Q: The target is a serine protease from Rhodobacterales, possibly a single domain of it: MRPFFLSILMLAGMPALADPMGLERVNALRDVQGLKPLVYDGRLAQAAQTHASDMAEHDYFSHKGRDGTDVGRRAAMAGYQWCFVAENIAKGQQSLDEVMTGWTDSPGHYRNMVDSRAEEMGLVQADSEVWVMVLGAPC

The starting binder is this nanobody: EVQLVESGGGLVQPGGSLRLSCAASGGTFSSNYMGWFRQAPGKEREFVAAINRKYAVTAYADSVKGRFTISADNSKNTAYLQMNSLKPEDTAVYYCAKRVNLYSYDWGQGTLVTVSS

This is the structural model for those sequences.
Amino acid sequence: MRPFFLSILMLAGMPALADPMGLERVNALRDVQGLKPLVYDGRLAQAAQTHASDMAEHDYFSHKGRDGTDVGRRAAMAGYQWCFVAENIAKGQQSLDEVMTGWTDSPGHYRNMVDSRAEEMGLVQADSEVWVMVLGAPC
Amino acid sequence: EVQLVESGGGLVQPGGSLRLSCAASGGTFSSNYMGWFRQAPGKEREFVAAINRKYAVTAYADSVKGRFTISADNSKNTAYLQMNSLKPEDTAVYYCAKRVNLYSYDWGQGTLVTVSS
Repeated sequence: MRPFFLSILMLAGMPALADPMGLERVNALRDVQGLKPLVYDGRLAQAAQTHASDMAEHDYFSHKGRDGTDVGRRAAMAGYQWCFVAENIAKGQQSLDEVMTGWTDSPGHYRNMVDSRAEEMGLVQADSEVWVMVLGAPC
Repeated sequence: EVQLVESGGGLVQPGGSLRLSCAASGGTFSSNYMGWFRQAPGKEREFVAAINRKYAVTAYADSVKGRFTISADNSKNTAYLQMNSLKPEDTAVYYCAKRVNLYSYDWGQGTLVTVSS
């Protein structure tokens, strides 16, 4: 077992569930729309992770968390002071390609990904089949 | 260094079809974006369609949705614009574009499309 010296690496490892391929796919959509690319944000990823894990562990599917929080509150709890926030969730897709196709073909989800107000995002997968994307812009 | 050469323009009757090609040559491609714009006489150049060649993601101007299809053949560094159900208001010089940055493009020479009854 390694001592406290690995804790520095483990703190930097929180966004390991982040996926640069998910960011790249959203940015491909934004590219053809003439929009600025998003930048990945660890706090939005943490908000996504909290919700994805909660939905997976407790077998529910909703934008509203079991504690009554919505995406805006979860982002704030992760330290993200937002002026814009939106959330896409999915369940049942086992690959990034499947979930991105589904969200792209869904008008509400698509609008969130190409919203001109968005500047940053986080994307996580929990339990192989629950996906949460959080998009935001700071104040 | 990338040069863009459009082809496939011509005269066609309303309701007809044309397929435009944009061949890219020279240099290294740094962007996955290839787009089509058009400019009618006396009008501003306007967006028509775009593709991100890596993921085949597309976008279209409302005026052409359902009638035009953009595609790409990455092995030939070529983008295509299939234009169906052409109307007189589609008459314009069509330009292929490669995005340099969010606000600027490299342009081809243009190919004229005339839709005339």

Where do they meet?

A: At target residues M21 to K36, a helical stretch running into a loop. Numbering is sequential along each chain, with no antibody scheme. All structures and changes in binding here are computed, and none is confirmed by measurement.

In the binder's CDR1, Y33 rests against target D31 and V32. In CDR2, A50 and A59 meet target V32, V57 covers target A28 and L29, and N52 touches target A28 and hydrogen-bonds to D31. Target E24 takes a salt bridge from binder K54 and a hydrogen bond from binder Y55. In CDR3, R99 pairs with target D31, and L102 lies against target K36.

Q: What does A50V/N52F/Y55M/L102Y do?

A: It ranks far lower than the start, which remains the running best. No reliable bound arrangement emerges, so only the old contacts offer clues. The variant removes the groups that hydrogen-bond to target D31 and E24, and adds bulk beside target V32 and K36. Any of these could be responsible.

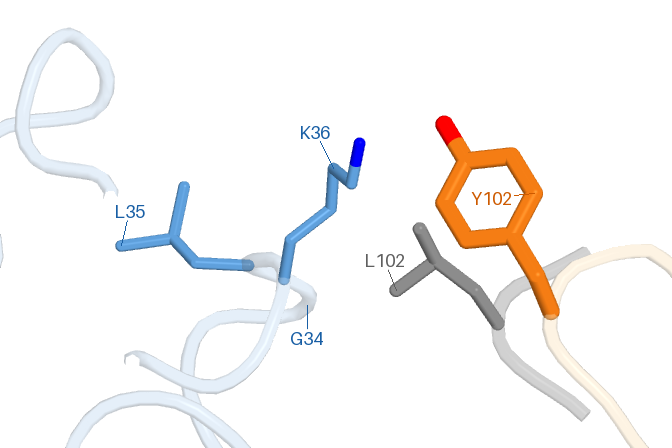
L102Y is overlaid on the earlier pose, with the old side chain gray, the new one orange, and target G34, L35 and K36 blue. Dashes in these pictures mark polar contacts in a single prediction; only those that persist from model to model count as bonds in the text.

Q: And L102F alone?

A: Computed binding goes up, and this becomes the running best. Leucine reaches only target K36, whereas phenylalanine also meets L35 and P37. The broad ring probably covers more of the loop's nonpolar surface.

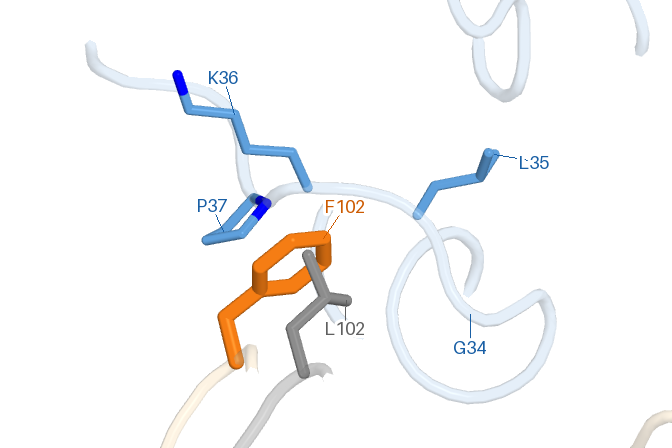
L102F is shown beside target L35, K36 and P37.

Q: With F102 in place, what about Y55L/R99L?

A: The modelled interaction gets much weaker, and the binder's placement becomes uncertain. Y55 lies along target E24, R25 and A28, while R99 holds target D31 by a salt bridge and a hydrogen bond to its backbone. Leucine can replace neither side chain's polar bonds, a likely cause of the drop.

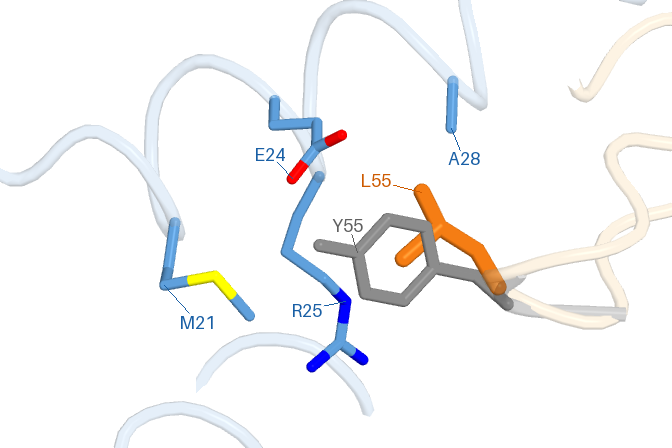
Y55L is superimposed on the earlier pose near target E24, R25 and A28.

Q: How does T58A fare?

A: It ranks about the same and is not kept. Threonine and alanine both merely graze target V32, so this CDR2 side chain seems to contribute little.

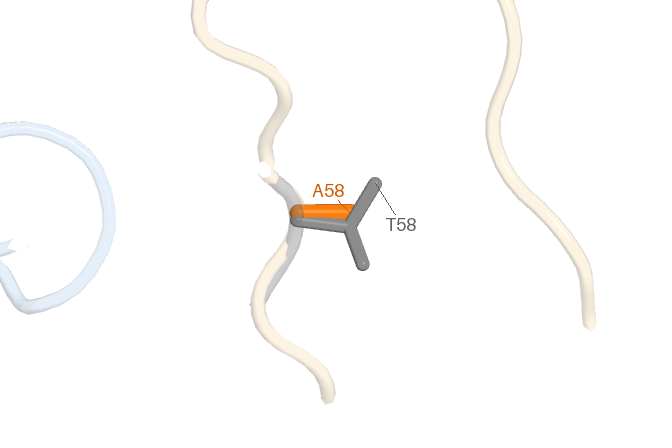
T58A is shown with no target residue near enough to draw.

Q: What happens with Y33M/N52S/Y55M/F102D?

A: Computed binding goes down sharply, with no dependable model of the complex. Aromatic rings disappear from beside target D31, E24 and the L35 to P37 loop, and the residue facing target A28 shrinks. Lost packing is plausible, but the substitutions' effects cannot be separated.

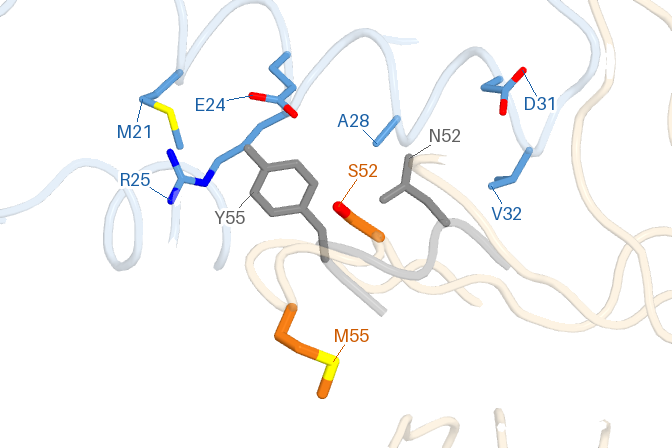
Y55M and N52S appear with target E24, R25, A28 and D31.

Q: What about A50M/V57F?

A: The pair is expected to hurt badly, and how it would dock is unclear. A50 sits against target V32, and V57 against target A28 and L29. Both replacements are much larger, so they may hold the binder away from the helix.

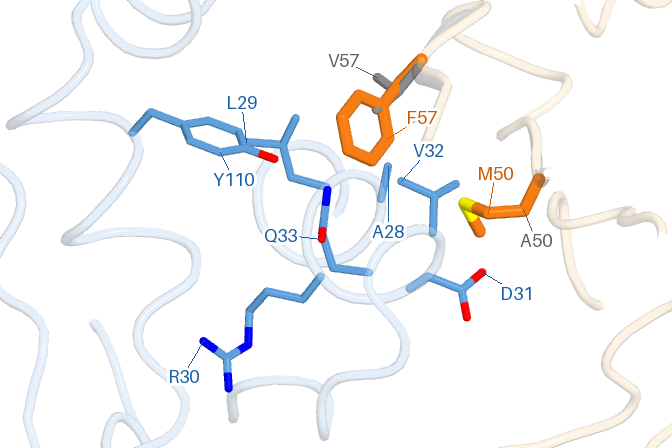
A50M and V57F are laid over the earlier pose near target A28, L29 and V32.

Q: And V57L/T58E?

A: This ranks far lower. Leucine meets target A28 and L29 just as valine does, and glutamate only brushes target V32 and now Q33. Such similar contacts do not explain so large a loss. Leucine's shape or the added negative charge might be at fault.

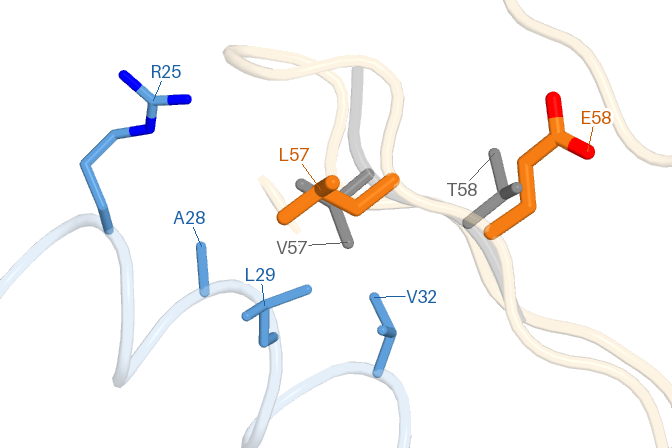
V57L and T58E are drawn with target A28, L29 and V32.

Q: What does F102G do?

A: The modelled interaction gets weaker. Glycine keeps none of the ring's steady contacts with target L35, K36 and P37. Binder Y103 now touches target P37, and binder N52 regains a hydrogen bond to target D31 that the running best lacks, but these apparently fail to make up for the missing side chain.

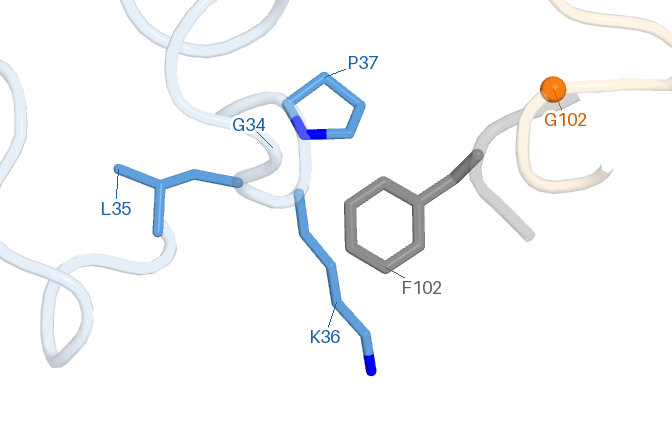
F102G is shown next to target L35, K36 and P37.

Q: How about V57I/F102E?

A: Computed binding goes down a long way. Isoleucine keeps target A28 and L29 and adds V32, while glutamate keeps target K36 and P37 but loses L35. No salt bridge to that lysine appears. Crowding at the helix or a charge against the loop's nonpolar atoms could each be costly.

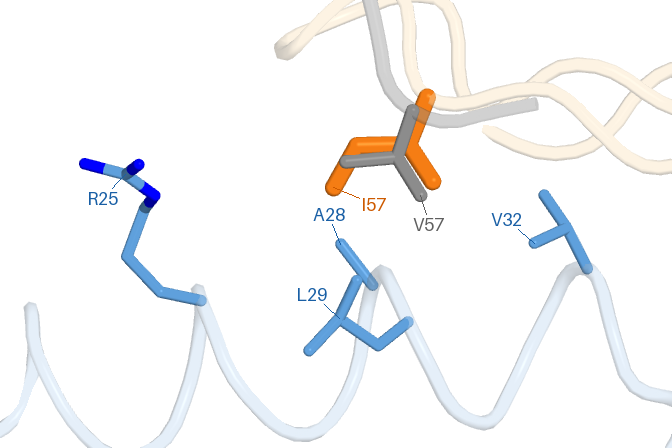
V57I is seen with target A28, L29 and V32.

Q: What comes of Y55F/F102L?

A: It ranks lower. Phenylalanine still lies along target E24, R25 and A28, but has no hydroxyl to bond with E24. L102 falls back to target K36 alone, although binder N52 recovers its bond to target D31. Undoing L102F may be enough to explain the decline, so the hydroxyl's worth stays uncertain.

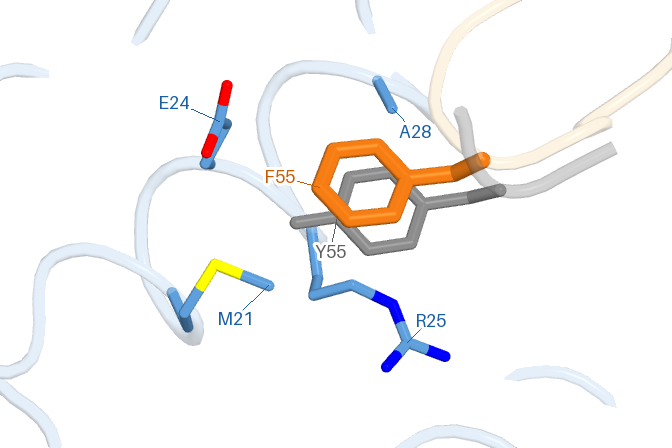
Y55F appears alongside target M21, E24, R25 and A28.

Q: And N52V/K54L/Y55W/A59L?

A: These are expected to hurt greatly, and the binder finds no convincing position. Target E24 loses the binder groups that supply its salt bridge and hydrogen bond, while a leucine replaces the small alanine against target V32. A bulkier, greasier CDR2 seems a poor match for this partly charged helix.

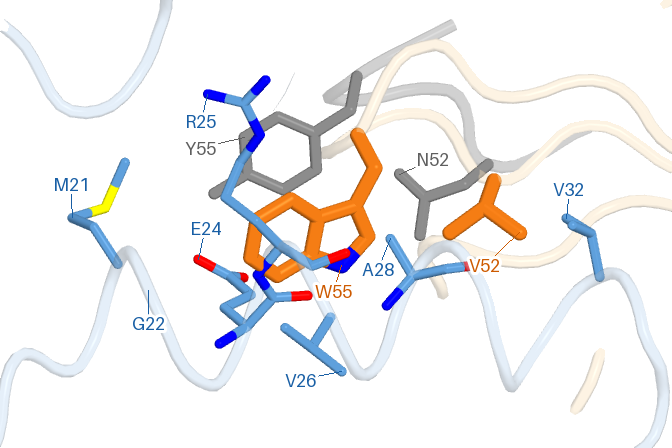
Y55W and N52V are placed on the earlier pose near target E24, R25, A28 and V32.

Q: What about K54L/V57L/A59S/F102L?

A: The variant ranks far lower, leaving the L102F design as the running best. Its new contacts cannot be trusted. It gives up the charge paired with target E24 and the ring on the target loop, and alters the residues facing target A28, L29 and V32, so several losses may add together.

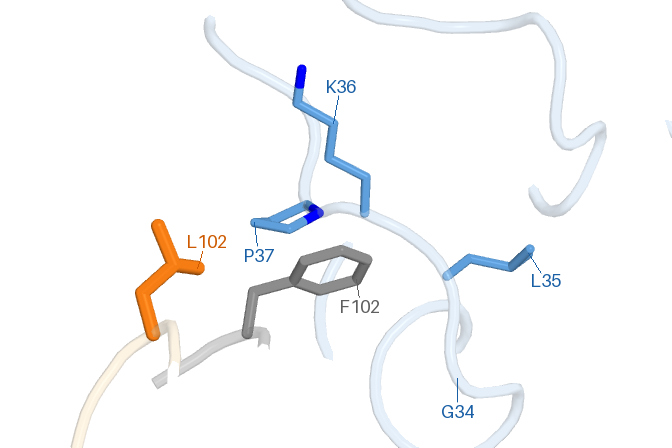
F102L is overlaid on the earlier pose beside target L35, K36 and P37.

Q: How does N52H/Y103D do?

A: The modelled interaction gets stronger, and both substitutions join the running best. Where asparagine touches only target A28, histidine lies against both A28 and D31. A compact polar ring may suit this border between a methyl group and a carboxylate. Binder position 103 has no lasting target contact before or after, but could act indirectly, so histidine cannot take sole credit.

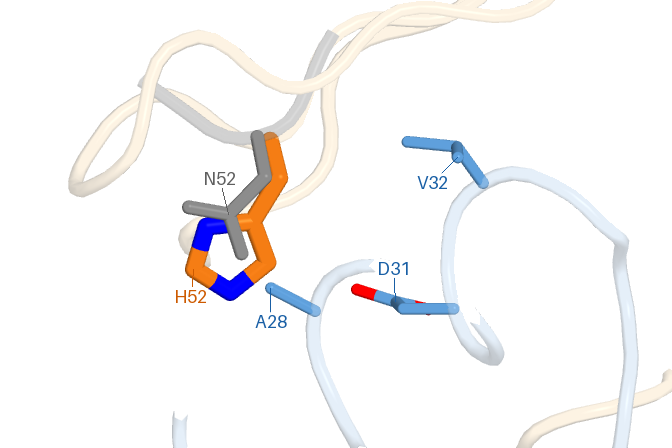
N52H is shown with target A28, D31 and V32.

Q: From there, what does A50M/H52L/R99I/F102I do?

A: Computed binding goes down steeply, with no well-defined complex. Binder H52 and R99 both meet target D31, and hydrocarbon replacements offer its charge no partner. Methionine may also crowd target V32, and the ring on the target loop is gone.

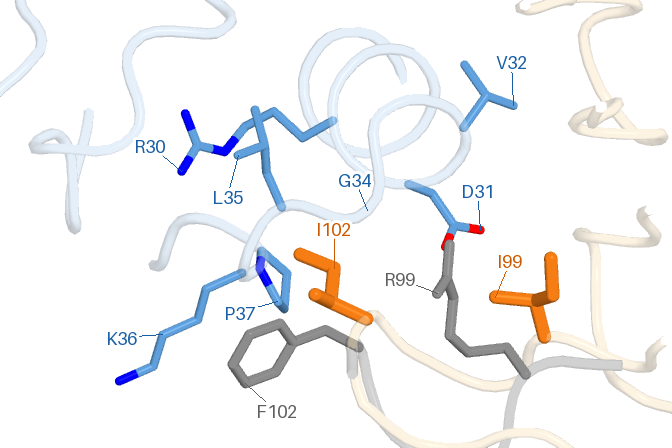
F102I and R99I are superimposed on the earlier pose near target D31, L35, K36 and P37.

Q: And Y33H/I51Y/Y55S/V57A?

A: It ranks far lower, and its binding geometry is unresolved. Binder Y33, Y55 and V57, which together cover the target helix from E24 to V32, all shrink. I51, which only skims target V32, grows. Reduced coverage or a disturbed CDR2 could account for the result.

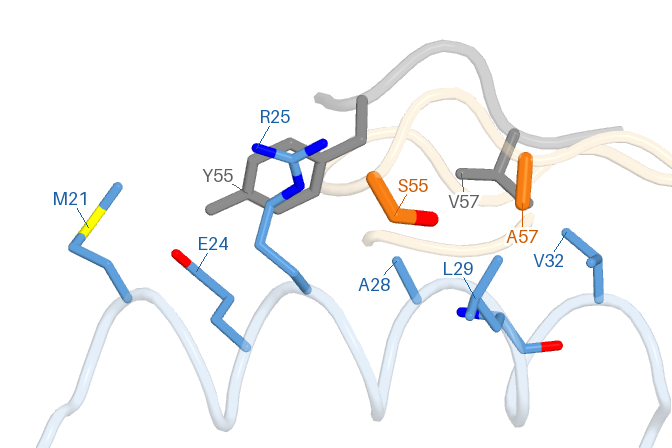
Y55S and V57A are laid over the earlier pose by target E24, A28, L29 and V32.

Q: What happens with M34R/V57A/F102L/Y105F?

A: Computed binding goes up, and all four enter the running best. The contacts do not explain why. A57 keeps target A28 and L29 but loses V32, which valine reaches in the preceding running best. L102 keeps target L35 and K36 but loses P37. Binder K54 stops packing against target E24, though their salt bridge remains. Binder positions 34 and 105 make no steady target contact in either form. They might adjust how the binder's loops sit, but no substitution is isolated here.

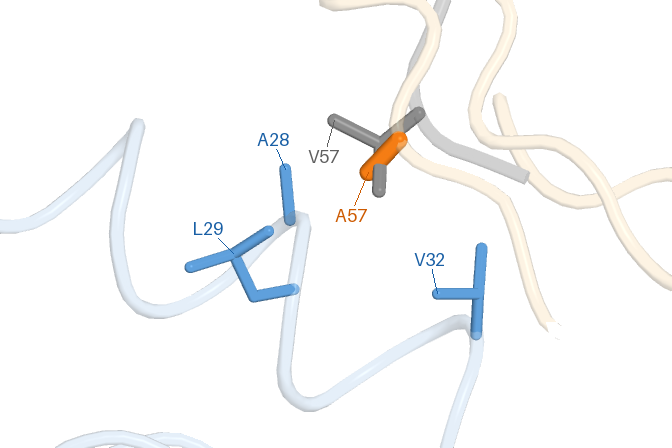
V57A is drawn beside target A28, L29 and V32.

Q: What about S30R/Y55F/A57V/D103G?

A: The modelled interaction gets weaker. F55 retains tyrosine's packing against target M21, E24, R25 and A28 but loses the hydrogen bond to E24. V57 meets the same target residues as alanine, binder K54 packs against target E24 again, and binder positions 30 and 103 still have no stable contact. The missing hydroxyl is a reasonable suspect, though the other substitutions may contribute.

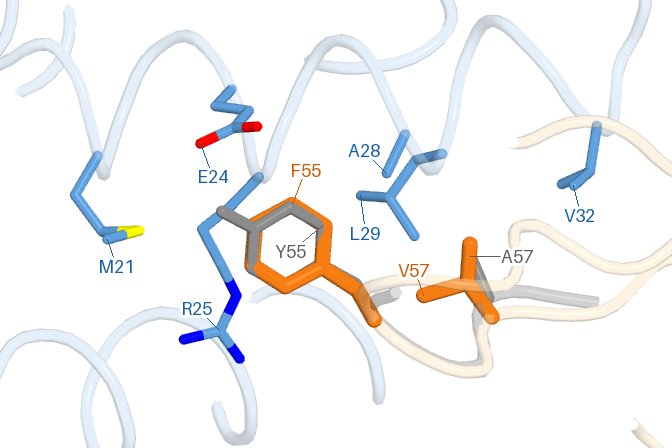
Y55F and A57V appear with target M21, E24, R25, A28 and L29.

Q: Which design comes out best overall?

A: The one carrying M34R/N52H/V57A/Y103D/Y105F, with position 102 back at its original leucine. It ranks far higher than the start, and its interface is predicted with confidence.

Its sequence is: EVQLVESGGGLVQPGGSLRLSCAASGGTFSSNYRGWFRQAPGKEREFVAAIHRKYAATAYADSVKGRFTISADNSKNTAYLQMNSLKPEDTAVYYCAKRVNLDSFDWGQGTLVTVSS

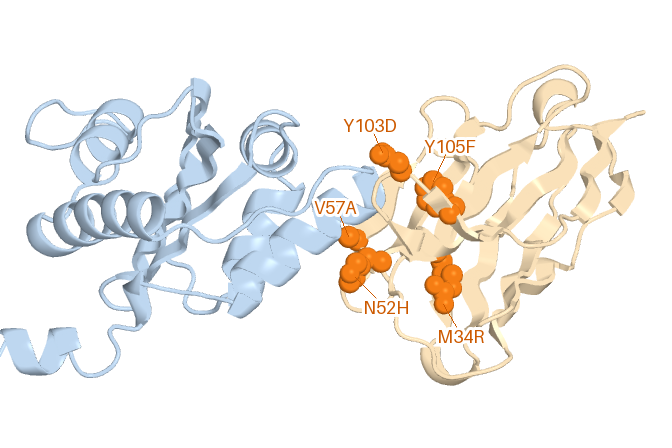
The whole final complex shows the target in pale blue and the binder in pale orange, with side chains that differ from the start as orange spheres.

Q: What does this target want from a binder?

A: The predictions favor polar partners for the helix's acidic residues: binder K54 and Y55 for target E24, and binder R99 for target D31, with the rings of Y33 and H52 alongside. Every variant replacing K54, Y55 or R99 ranks lower, although each carries other substitutions too.

Against target A28, L29 and V32, they favor small nonpolar side chains: alanine at binder positions 50 and 59, and alanine or valine at 57. The target loop at L35 and K36 suits a hydrophobic residue at binder position 102. Phenylalanine beats leucine in the direct comparison, yet leucine serves in the best design.

They argue against extra bulk at 50, 57 or 59, glycine or an acidic residue at 102, and trading the polar partners of target E24 and D31 for hydrophobic ones. Of those warnings, only glycine at 102 rests on a single substitution, and the others are inferred from combinations.